The target is a thioesterase domain-containing protein from Actinomycetota. Its site combines two helical stretches, one bearing arginine and the other rich in glutamate, with neighbouring loops and a little strand.

Target sequence: MVESSTVDFGFSTEVKVRFAETDAQGIAHHAVYLVWFEVARIEYLARFRGGYPALQAEGIEALTLDANVSFRAPARFDDRLVISARCGDVRGARFRFDYRVERNGELIAEGWTGHACADASTLKPTRVPVWLVEAISEVEG

The binder is a 115-residue nanobody, numbered sequentially along its chain, and starts as: QVQLQESGGGLVQPGGSLRLSCAASGSVSGIISMGWYRQPPGKQREWVATIYRKGKIDYADSVKGRFAISRDNAKNTVYLQMNDLKPEDTAVYYCNALLRRGDSWGQGTQVTVSS

The predicted pose of the binder on its target:
């Protein structure tokens, strides 16, 4: 299990837990956290030329290679959750997102996803574009 | 918070020119970049141009050589000079300001290129 410190995340977005996302116990299904991470990642990147569409316009696909979720407390229907995201470890073709999911300041879940840029036609690794590396560096400091 | 006010949209004939303005107010010292996006009728919003705080400028391929983005730091205003306009440039144009904790958008200004 990966423990995350109380590091200040500069970016966040909000989701509301939908009825369809809960199980018979009224608790958000564990797989839904990956969807919430994706929402936050897409919105994080959308700030940079529109995000994934800008990469696709350059012939680049961003592939998810792995993911981790650590569950700390249950989320229930109609909860308002704050999903915080940050991007780091940009090295060549690779980059990583870290996430925290909170309800009213309470940690609900945390985790990370690992990604690689690939040439869309060959699926071979390609470098994260300089404009994106620079944009991430500016917001992450 | 940053507030953005666009102006300068309108109706113009093909081959004509327009200049859009976007004035920023509020906590402007935190702005990392400013830019323009557009949403053509029935299509998704697409990136047009960005000017970064340090002065670097980038354009979408579809507008290179026809559009020019510039900035007046004293007025906290970014401009988009649009020349040689074509019918496919018809869209609602949005100003965007990127900040560390998110971004801000204007309400948009309509540009229509029609005979």
């Amino acid at each position: 299990m990966v423990e995350s410190s109380t590091v200040d995340f500069g970016f966040s977005t909000e989701v509301k837990v939908r009825f369809a996302e809960t199980d018979a116990q009224g608790i958000a299904h564990h797989a839904v956290y990956l969807v919430w991470f994706e929402v936050a990642r897409i919105e994080y990147l959308a700030r940079f030329r529109g995000g994934y569409p800008a990469l696709q316009a350059e012939g680049i696909e961003a592939l998810t290679l792995d993911a981790n979720v650590s569950f700390r407390a249950p989320a229930r229907f109609d909860d308002r959750l704050v999903i915080s995201a940050r991007c780091g470890d940009v090295r060549g073709a690779r980059f990583r997102f870290d996430y925290r999911v909170e309800r009213n300041g309470e940690l609900i879940a945390e985790g990370w996803t690992g990604h690689a840029c690939a040439d869309a036609s060959t699926l071979k690794p390609t470098r994260v574009p300089v404009w994106l590396v620079e944009a991430i560096s500016e917001v992450e400091g | 918070q940053v507030q953005l006010q666009e102006s300068g949209g309108g109706l113009v004939q093909p081959g004509g020119s327009l200049r859009l303005s976007c004035a920023a107010s509020g906590s402007v010292s935190g702005i990392i970049s400013m830019g323009w996006y557009r949403q053509p009728p029935g299509k998704q919003r697409e990136w047009v141009a960005t000017i970064y705080r340090k002065g670097k400028i980038d354009y979408a391929d579809s507008v290179k050589g026809r559009f020019a983005i510039s900035r007046d730091n004293a007025k906290n205003t970014v401009y988009l000079q649009m020349n040689d306009l074509k019918p496919e440039d018809t869209a609602v144009y949005y100003c965007n300001a990127l900040l560390r904790r998110g971004d801000s958008w204007g309400q948009g200004t309509q540009v229509t290129v029609s005979s």

All structures and binding effects described here are inferred by computation, not observed in experiments.

At the start, binder framework residues Y37 and W47 lie against target R49, which also forms a salt bridge with D58 of CDR2. Binder K54 and K56 pair with target E138 and E134, respectively, and I32 of CDR1 rests on target E138 and V139. In CDR3, L98 meets target R47 and F48, R100 hydrogen-bonds to R47 and V139, and R101 touches G10.

## Mutant 1: D103E

D103E, in CDR3, is predicted to be deleterious relative to the starting design. The aspartate only grazes target R47, and the glutamate version cannot be placed reliably on the target. The charge is unchanged, so the added length may be responsible.

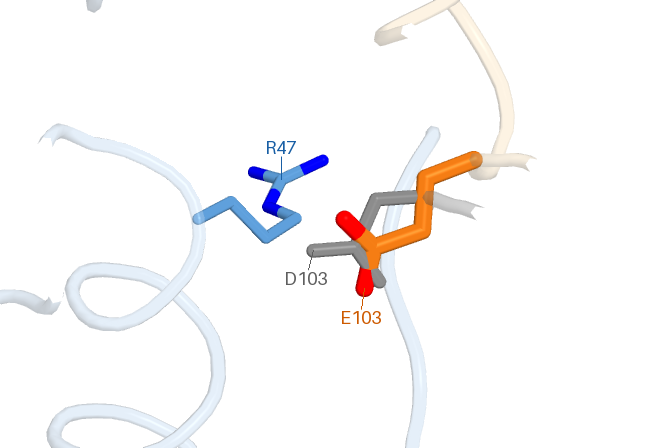
D103E beside target R47, with the old side chain gray, the new one orange and target residues blue. Here and below, any dashes link polar atoms that lie close in one sampled model; a bond that most other predictions lack is treated as absent in the text.

## Mutant 2: G102L

The CDR3 mutation G102L is predicted to be beneficial and becomes the running best. Leucine, like glycine, only brushes target R47. Nearby, however, the binder's L99 backbone gains a hydrogen bond to R47, and binder D103 gains packing and a salt bridge with it. The benefit may come indirectly, from a rearranged loop.

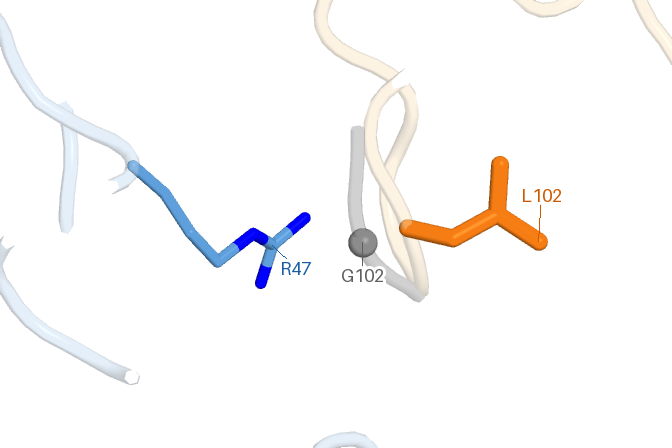
G102L shown with target R47.

## Mutant 3: I32V

In CDR1, I32V is predicted to be deleterious and is dropped. Both side chains rest against target E138. Valine is one carbon smaller and may fill the space less well, though the contacts show no clear loss.

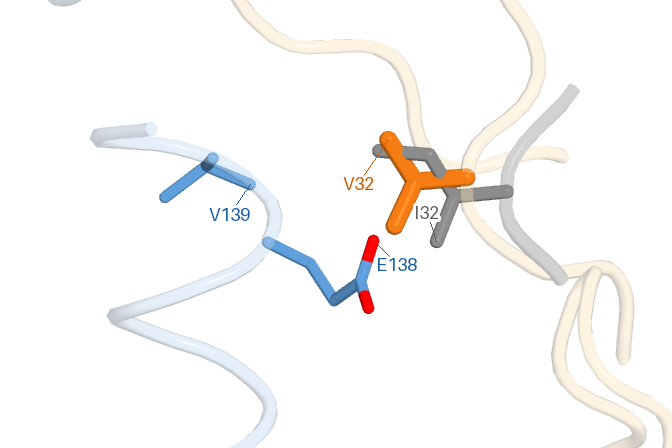
I32V with target E138 and V139.

## Mutant 4: D58E

Lengthening the CDR2 acid with D58E is predicted to be neutral, so D58 stays. Glutamate keeps the salt bridge to target R49, but no longer packs against it and approaches the like-charged target E134. The preserved charge pair may be why these changes are tolerated.

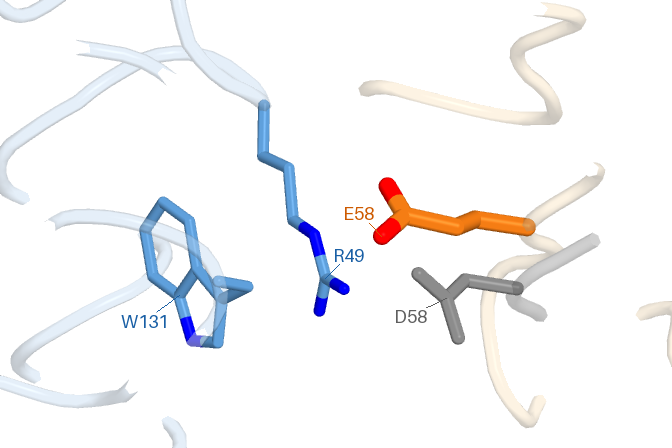
D58E with target R49 and W131.

## Mutant 5: L99M

L99M, in CDR3, is predicted to be neutral and is not kept. Either residue hydrogen-bonds to target R47 through its backbone, an interaction that need not depend on the side chain.

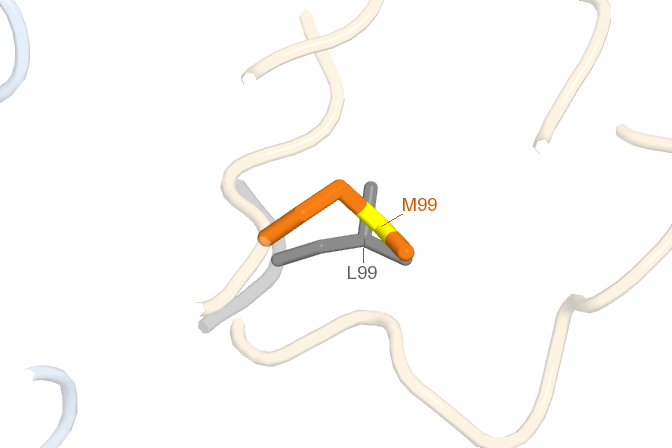
L99M, with no target residue near enough to draw.

## Mutant 6: R100N

The CDR3 mutation R100N is predicted to be strongly deleterious. Arginine bonds to the backbone of target V139 while its own backbone bonds to target R47. With asparagine, no dependable binding arrangement emerges, perhaps because the short, neutral side chain cannot span that distance. R100 stays.

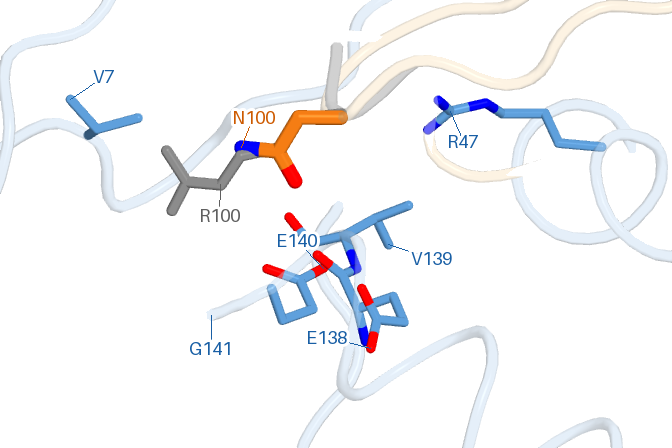
R100N laid onto the earlier pose, with target residues including R47, V139 and E140.

## Mutant 7: L98V, R101S, L102G

Together, the CDR3 mutations L98V, R101S and L102G are predicted to be strongly beneficial. This mutant becomes the running best, undoing the earlier G102L.

V98 keeps the packing against target R47 but gives up F48. S101 lightly touches target F11 and S12 as well as G10 and R47, and G102 skims F11 and R47. Binder Y37 gains a hydrogen bond to the target G50 backbone, while binder D103 loses its salt bridge to R47. Smaller side chains and less positive charge near R47 may let the loop settle better, but no single mutation can be credited.

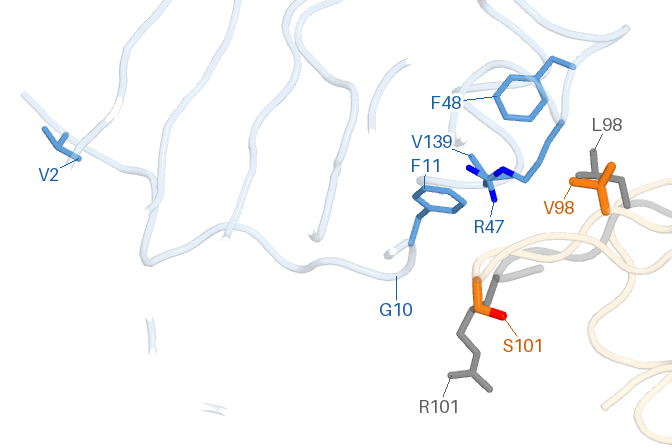
R101S and L98V, with target residues including G10, F11, R47 and F48.

## Mutant 8: G102Q

G102Q is predicted to be strongly deleterious, and glycine is retained. Glutamine loses the faint contact with target F11. Binder D103 regains its salt bridge to target R47 and binder D58 packs against R49, but binder Y37 loses its hold on R49 and G50. The cost may therefore arise at the framework. Bulk alone is an incomplete explanation, since leucine helps here in the earlier loop.

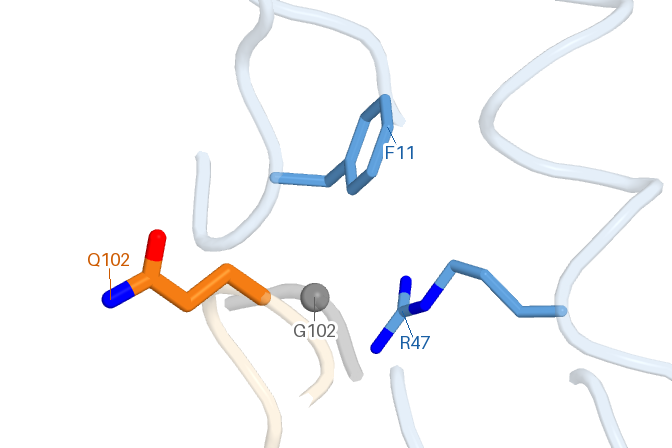
G102Q with target F11 and R47.

## Mutant 9: D103Q

Replacing the CDR3 acid with an amide, D103Q, is predicted to be beneficial and joins the running best. Both residues lie against target R47, so the contacts do not explain the gain. The similarly sized glutamate is unfavorable in the starting loop, which hints that a neutral side chain suits this position, although the backgrounds differ.

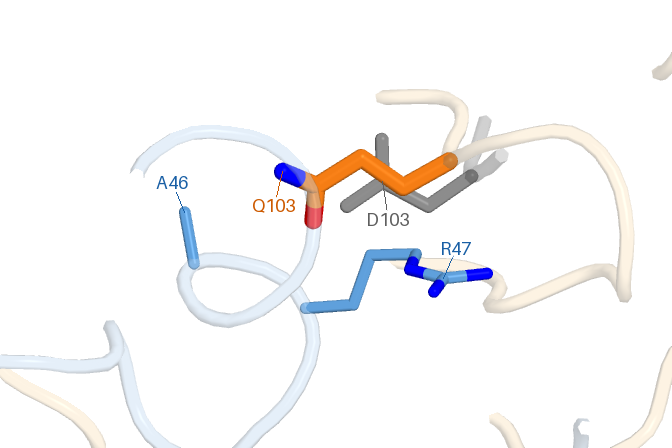
D103Q with target A46 and R47.

## Mutant 10: L99M

In the revised CDR3, L99M is again predicted to be neutral, and leucine remains. The backbone hydrogen bond to target R47 persists, consistent with this position acting through its main chain.

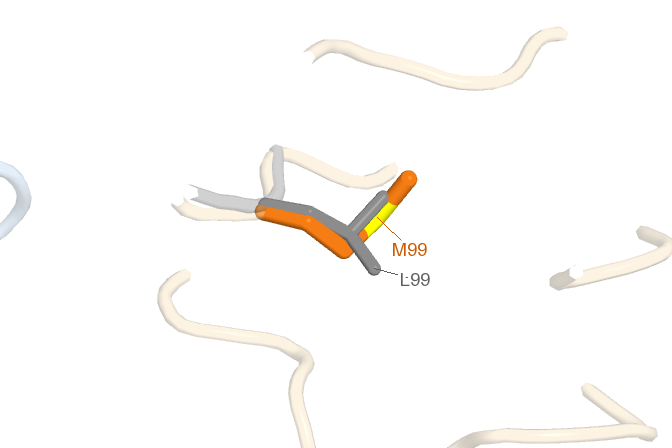
L99M, with no target residue within drawing range.

## Mutant 11: I32K, K54H, V98D

The combination of I32K, K54H and V98D, spanning all three CDRs, is predicted to be strongly deleterious and is discarded. K32 loses isoleucine's packing on target E138 and V139, H54 replaces the salt bridge to E138 with a hydrogen bond, and D98 adds a salt bridge to target R47.

The binder shifts, picking up packing on target G50, E134 and A135, while its Y37 releases R49 and its L99 loses the bond to R47. Putting charges at two hydrophobic positions may cost more than the new ion pair returns, but the effects cannot be separated.

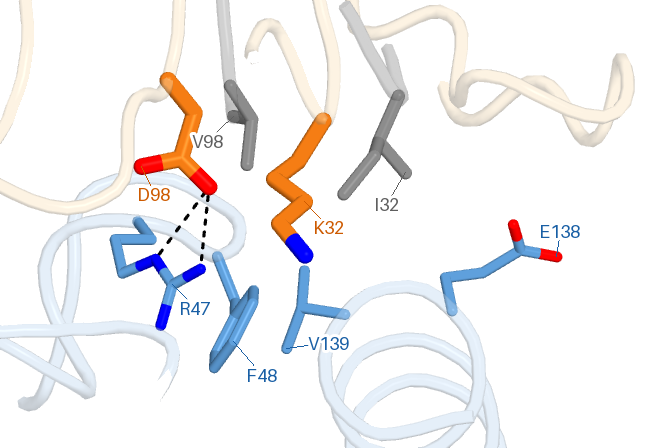
I32K and V98D with target R47, F48, E138 and V139.

## Mutant 12: Y52I, K54R, G102V

Y52I and K54R in CDR2, with G102V in CDR3, are predicted to be strongly deleterious as a set. None is kept. I52 barely reaches target E138, where tyrosine packs, while R54 preserves the salt bridge to it. V102 loses the light touch on target F11. These modest changes leave the size of the penalty unexplained, though a branched residue replacing glycine could strain the loop.

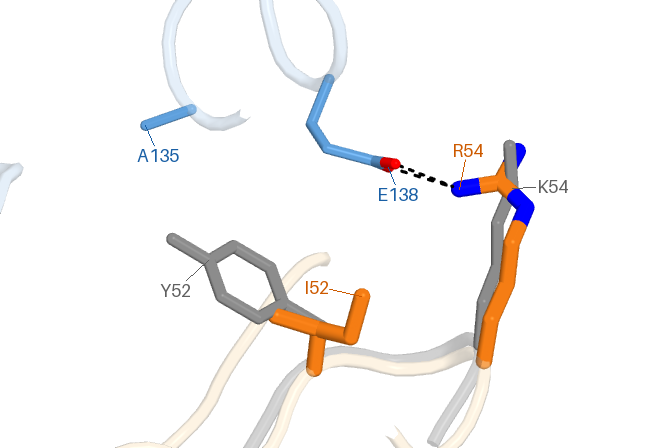
Y52I and K54R with target A135 and E138.

## Mutant 13: V98D, R100Y, S101Y

Rebuilding CDR3 with V98D, R100Y and S101Y is predicted to be strongly deleterious, leaving the running best unchanged. Beforehand, V98 rests on target R47, and R100 pairs with target D8, lies against G10 and bonds to R47 and V139. The mutant has no trustworthy placement. Loss of the arginine, crowding by tyrosines and the new acid are all possible causes.

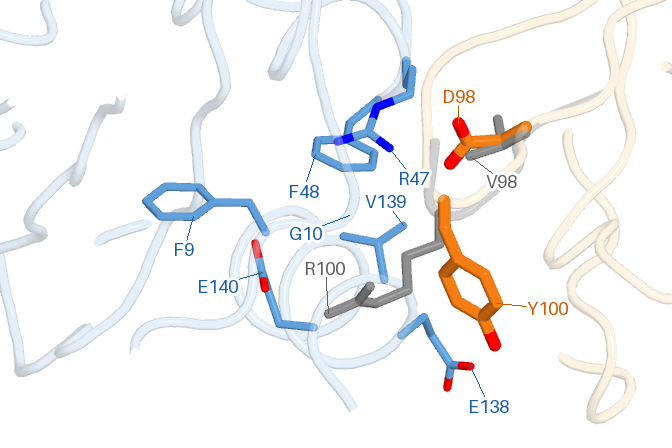
R100Y and V98D laid onto the earlier pose, with target residues including G10, R47 and V139.

## Mutant 14: D58Q, V98W, R100W

A mutant carrying D58Q, V98W and R100W is predicted to be strongly deleterious and is set aside. W98 contacts target A46 and R47, and W100 spreads over a patch including F11, Y44 and F48, but loses the D8 salt bridge and V139 hydrogen bond. The binder moves, its Q58 meets target W131 instead of R49, and its Y37 also leaves R49. Broader packing apparently fails to replace the lost polar interactions.

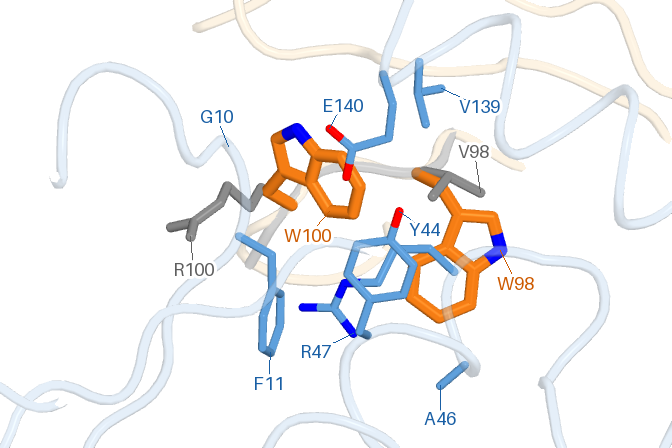
R100W and V98W, with the old binder laid onto the new pose, near target residues including F11, Y44, R47 and V139.

## Mutant 15: R100D

The charge reversal R100D is predicted to be strongly deleterious, so arginine is kept. The backbone bond to target R47 survives, but the contacts with target D8, G10 and V139 disappear. As with asparagine, the side chain probably lacks the reach and positive charge that suit this acidic region.

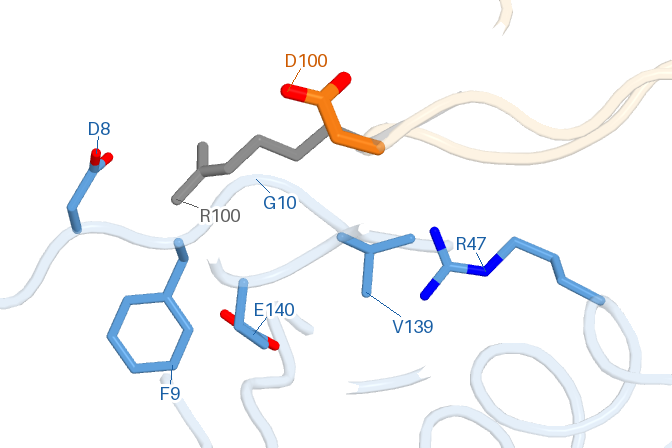
R100D with target D8, F9, G10, R47, V139 and E140.

## Mutant 16: Y52S

In CDR2, Y52S is predicted to be neutral and is not adopted. Serine barely reaches target E138, and binder K54 loses its salt bridge to that residue. Neither the ring's packing nor this ion pair seems essential here.

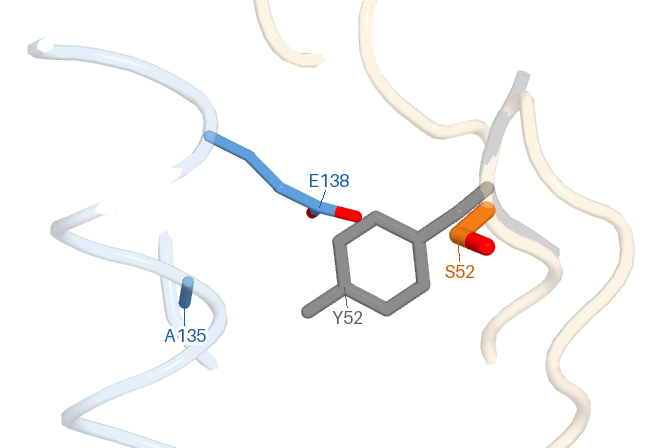
Y52S with target A135 and E138.

## Mutant 17: I32H, V98I, G102E

Combined, I32H, V98I and G102E are predicted to be strongly deleterious and are not carried forward. They alter the residues that pack on target E138, V139 and R47 and replace the glycine near target F11. No reliable complex results, so there are no new contacts to show which mutation is responsible.

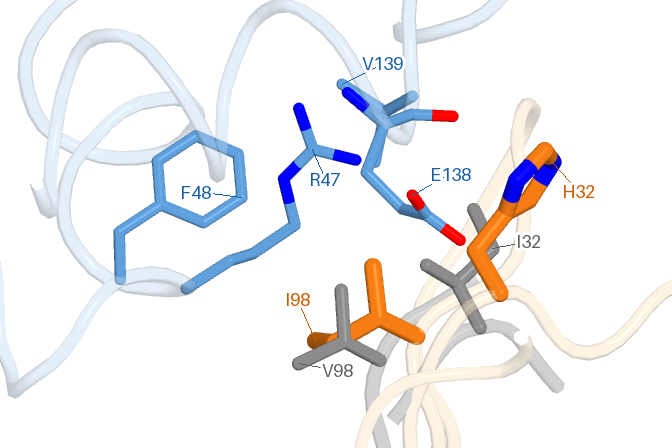
I32H and V98I with target R47, F48, E138 and V139.

## The final design

The overall best is mutant 9, which differs from the start by L98V, R101S and D103Q. Together these are predicted to be strongly beneficial, and the interface is modelled with confidence.

Final sequence: QVQLQESGGGLVQPGGSLRLSCAASGSVSGIISMGWYRQPPGKQREWVATIYRKGKIDYADSVKGRFAISRDNAKNTVYLQMNDLKPEDTAVYYCNAVLRSGQSWGQGTQVTVSS

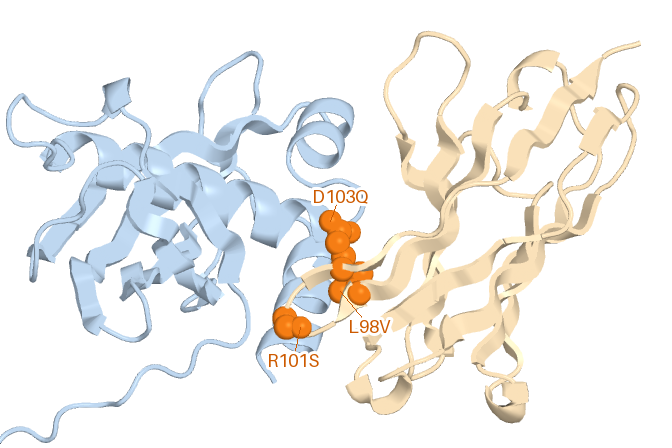
The final complex, with the target pale blue, the binder pale orange and the side chains changed from the start as orange spheres.

The predictions most clearly favor a long, positive side chain at binder position 100, where arginine reaches target D8 and the V139 backbone. Around target R47, they favor a CDR3 that combines compact V98, S101 and G102 with neutral Q103 and a backbone bond from position 99, where leucine and methionine both serve. Target R49 is held by the binder's aromatic Y37 and W47, neither of which is varied, and by either acid at position 58. On the acidic helix, binder I32 is preferred to valine, and binder K54 and K56 supply complementary charge, although the K54 salt bridge and the Y52 ring appear dispensable.

The predictions disfavor replacing binder R100, putting glutamine at 102 in the compact loop, and combinations that bring charge or bulk to positions 32 and 98. They also weigh against gaining salt bridges or packing at the price of pulling binder Y37 away from target R49.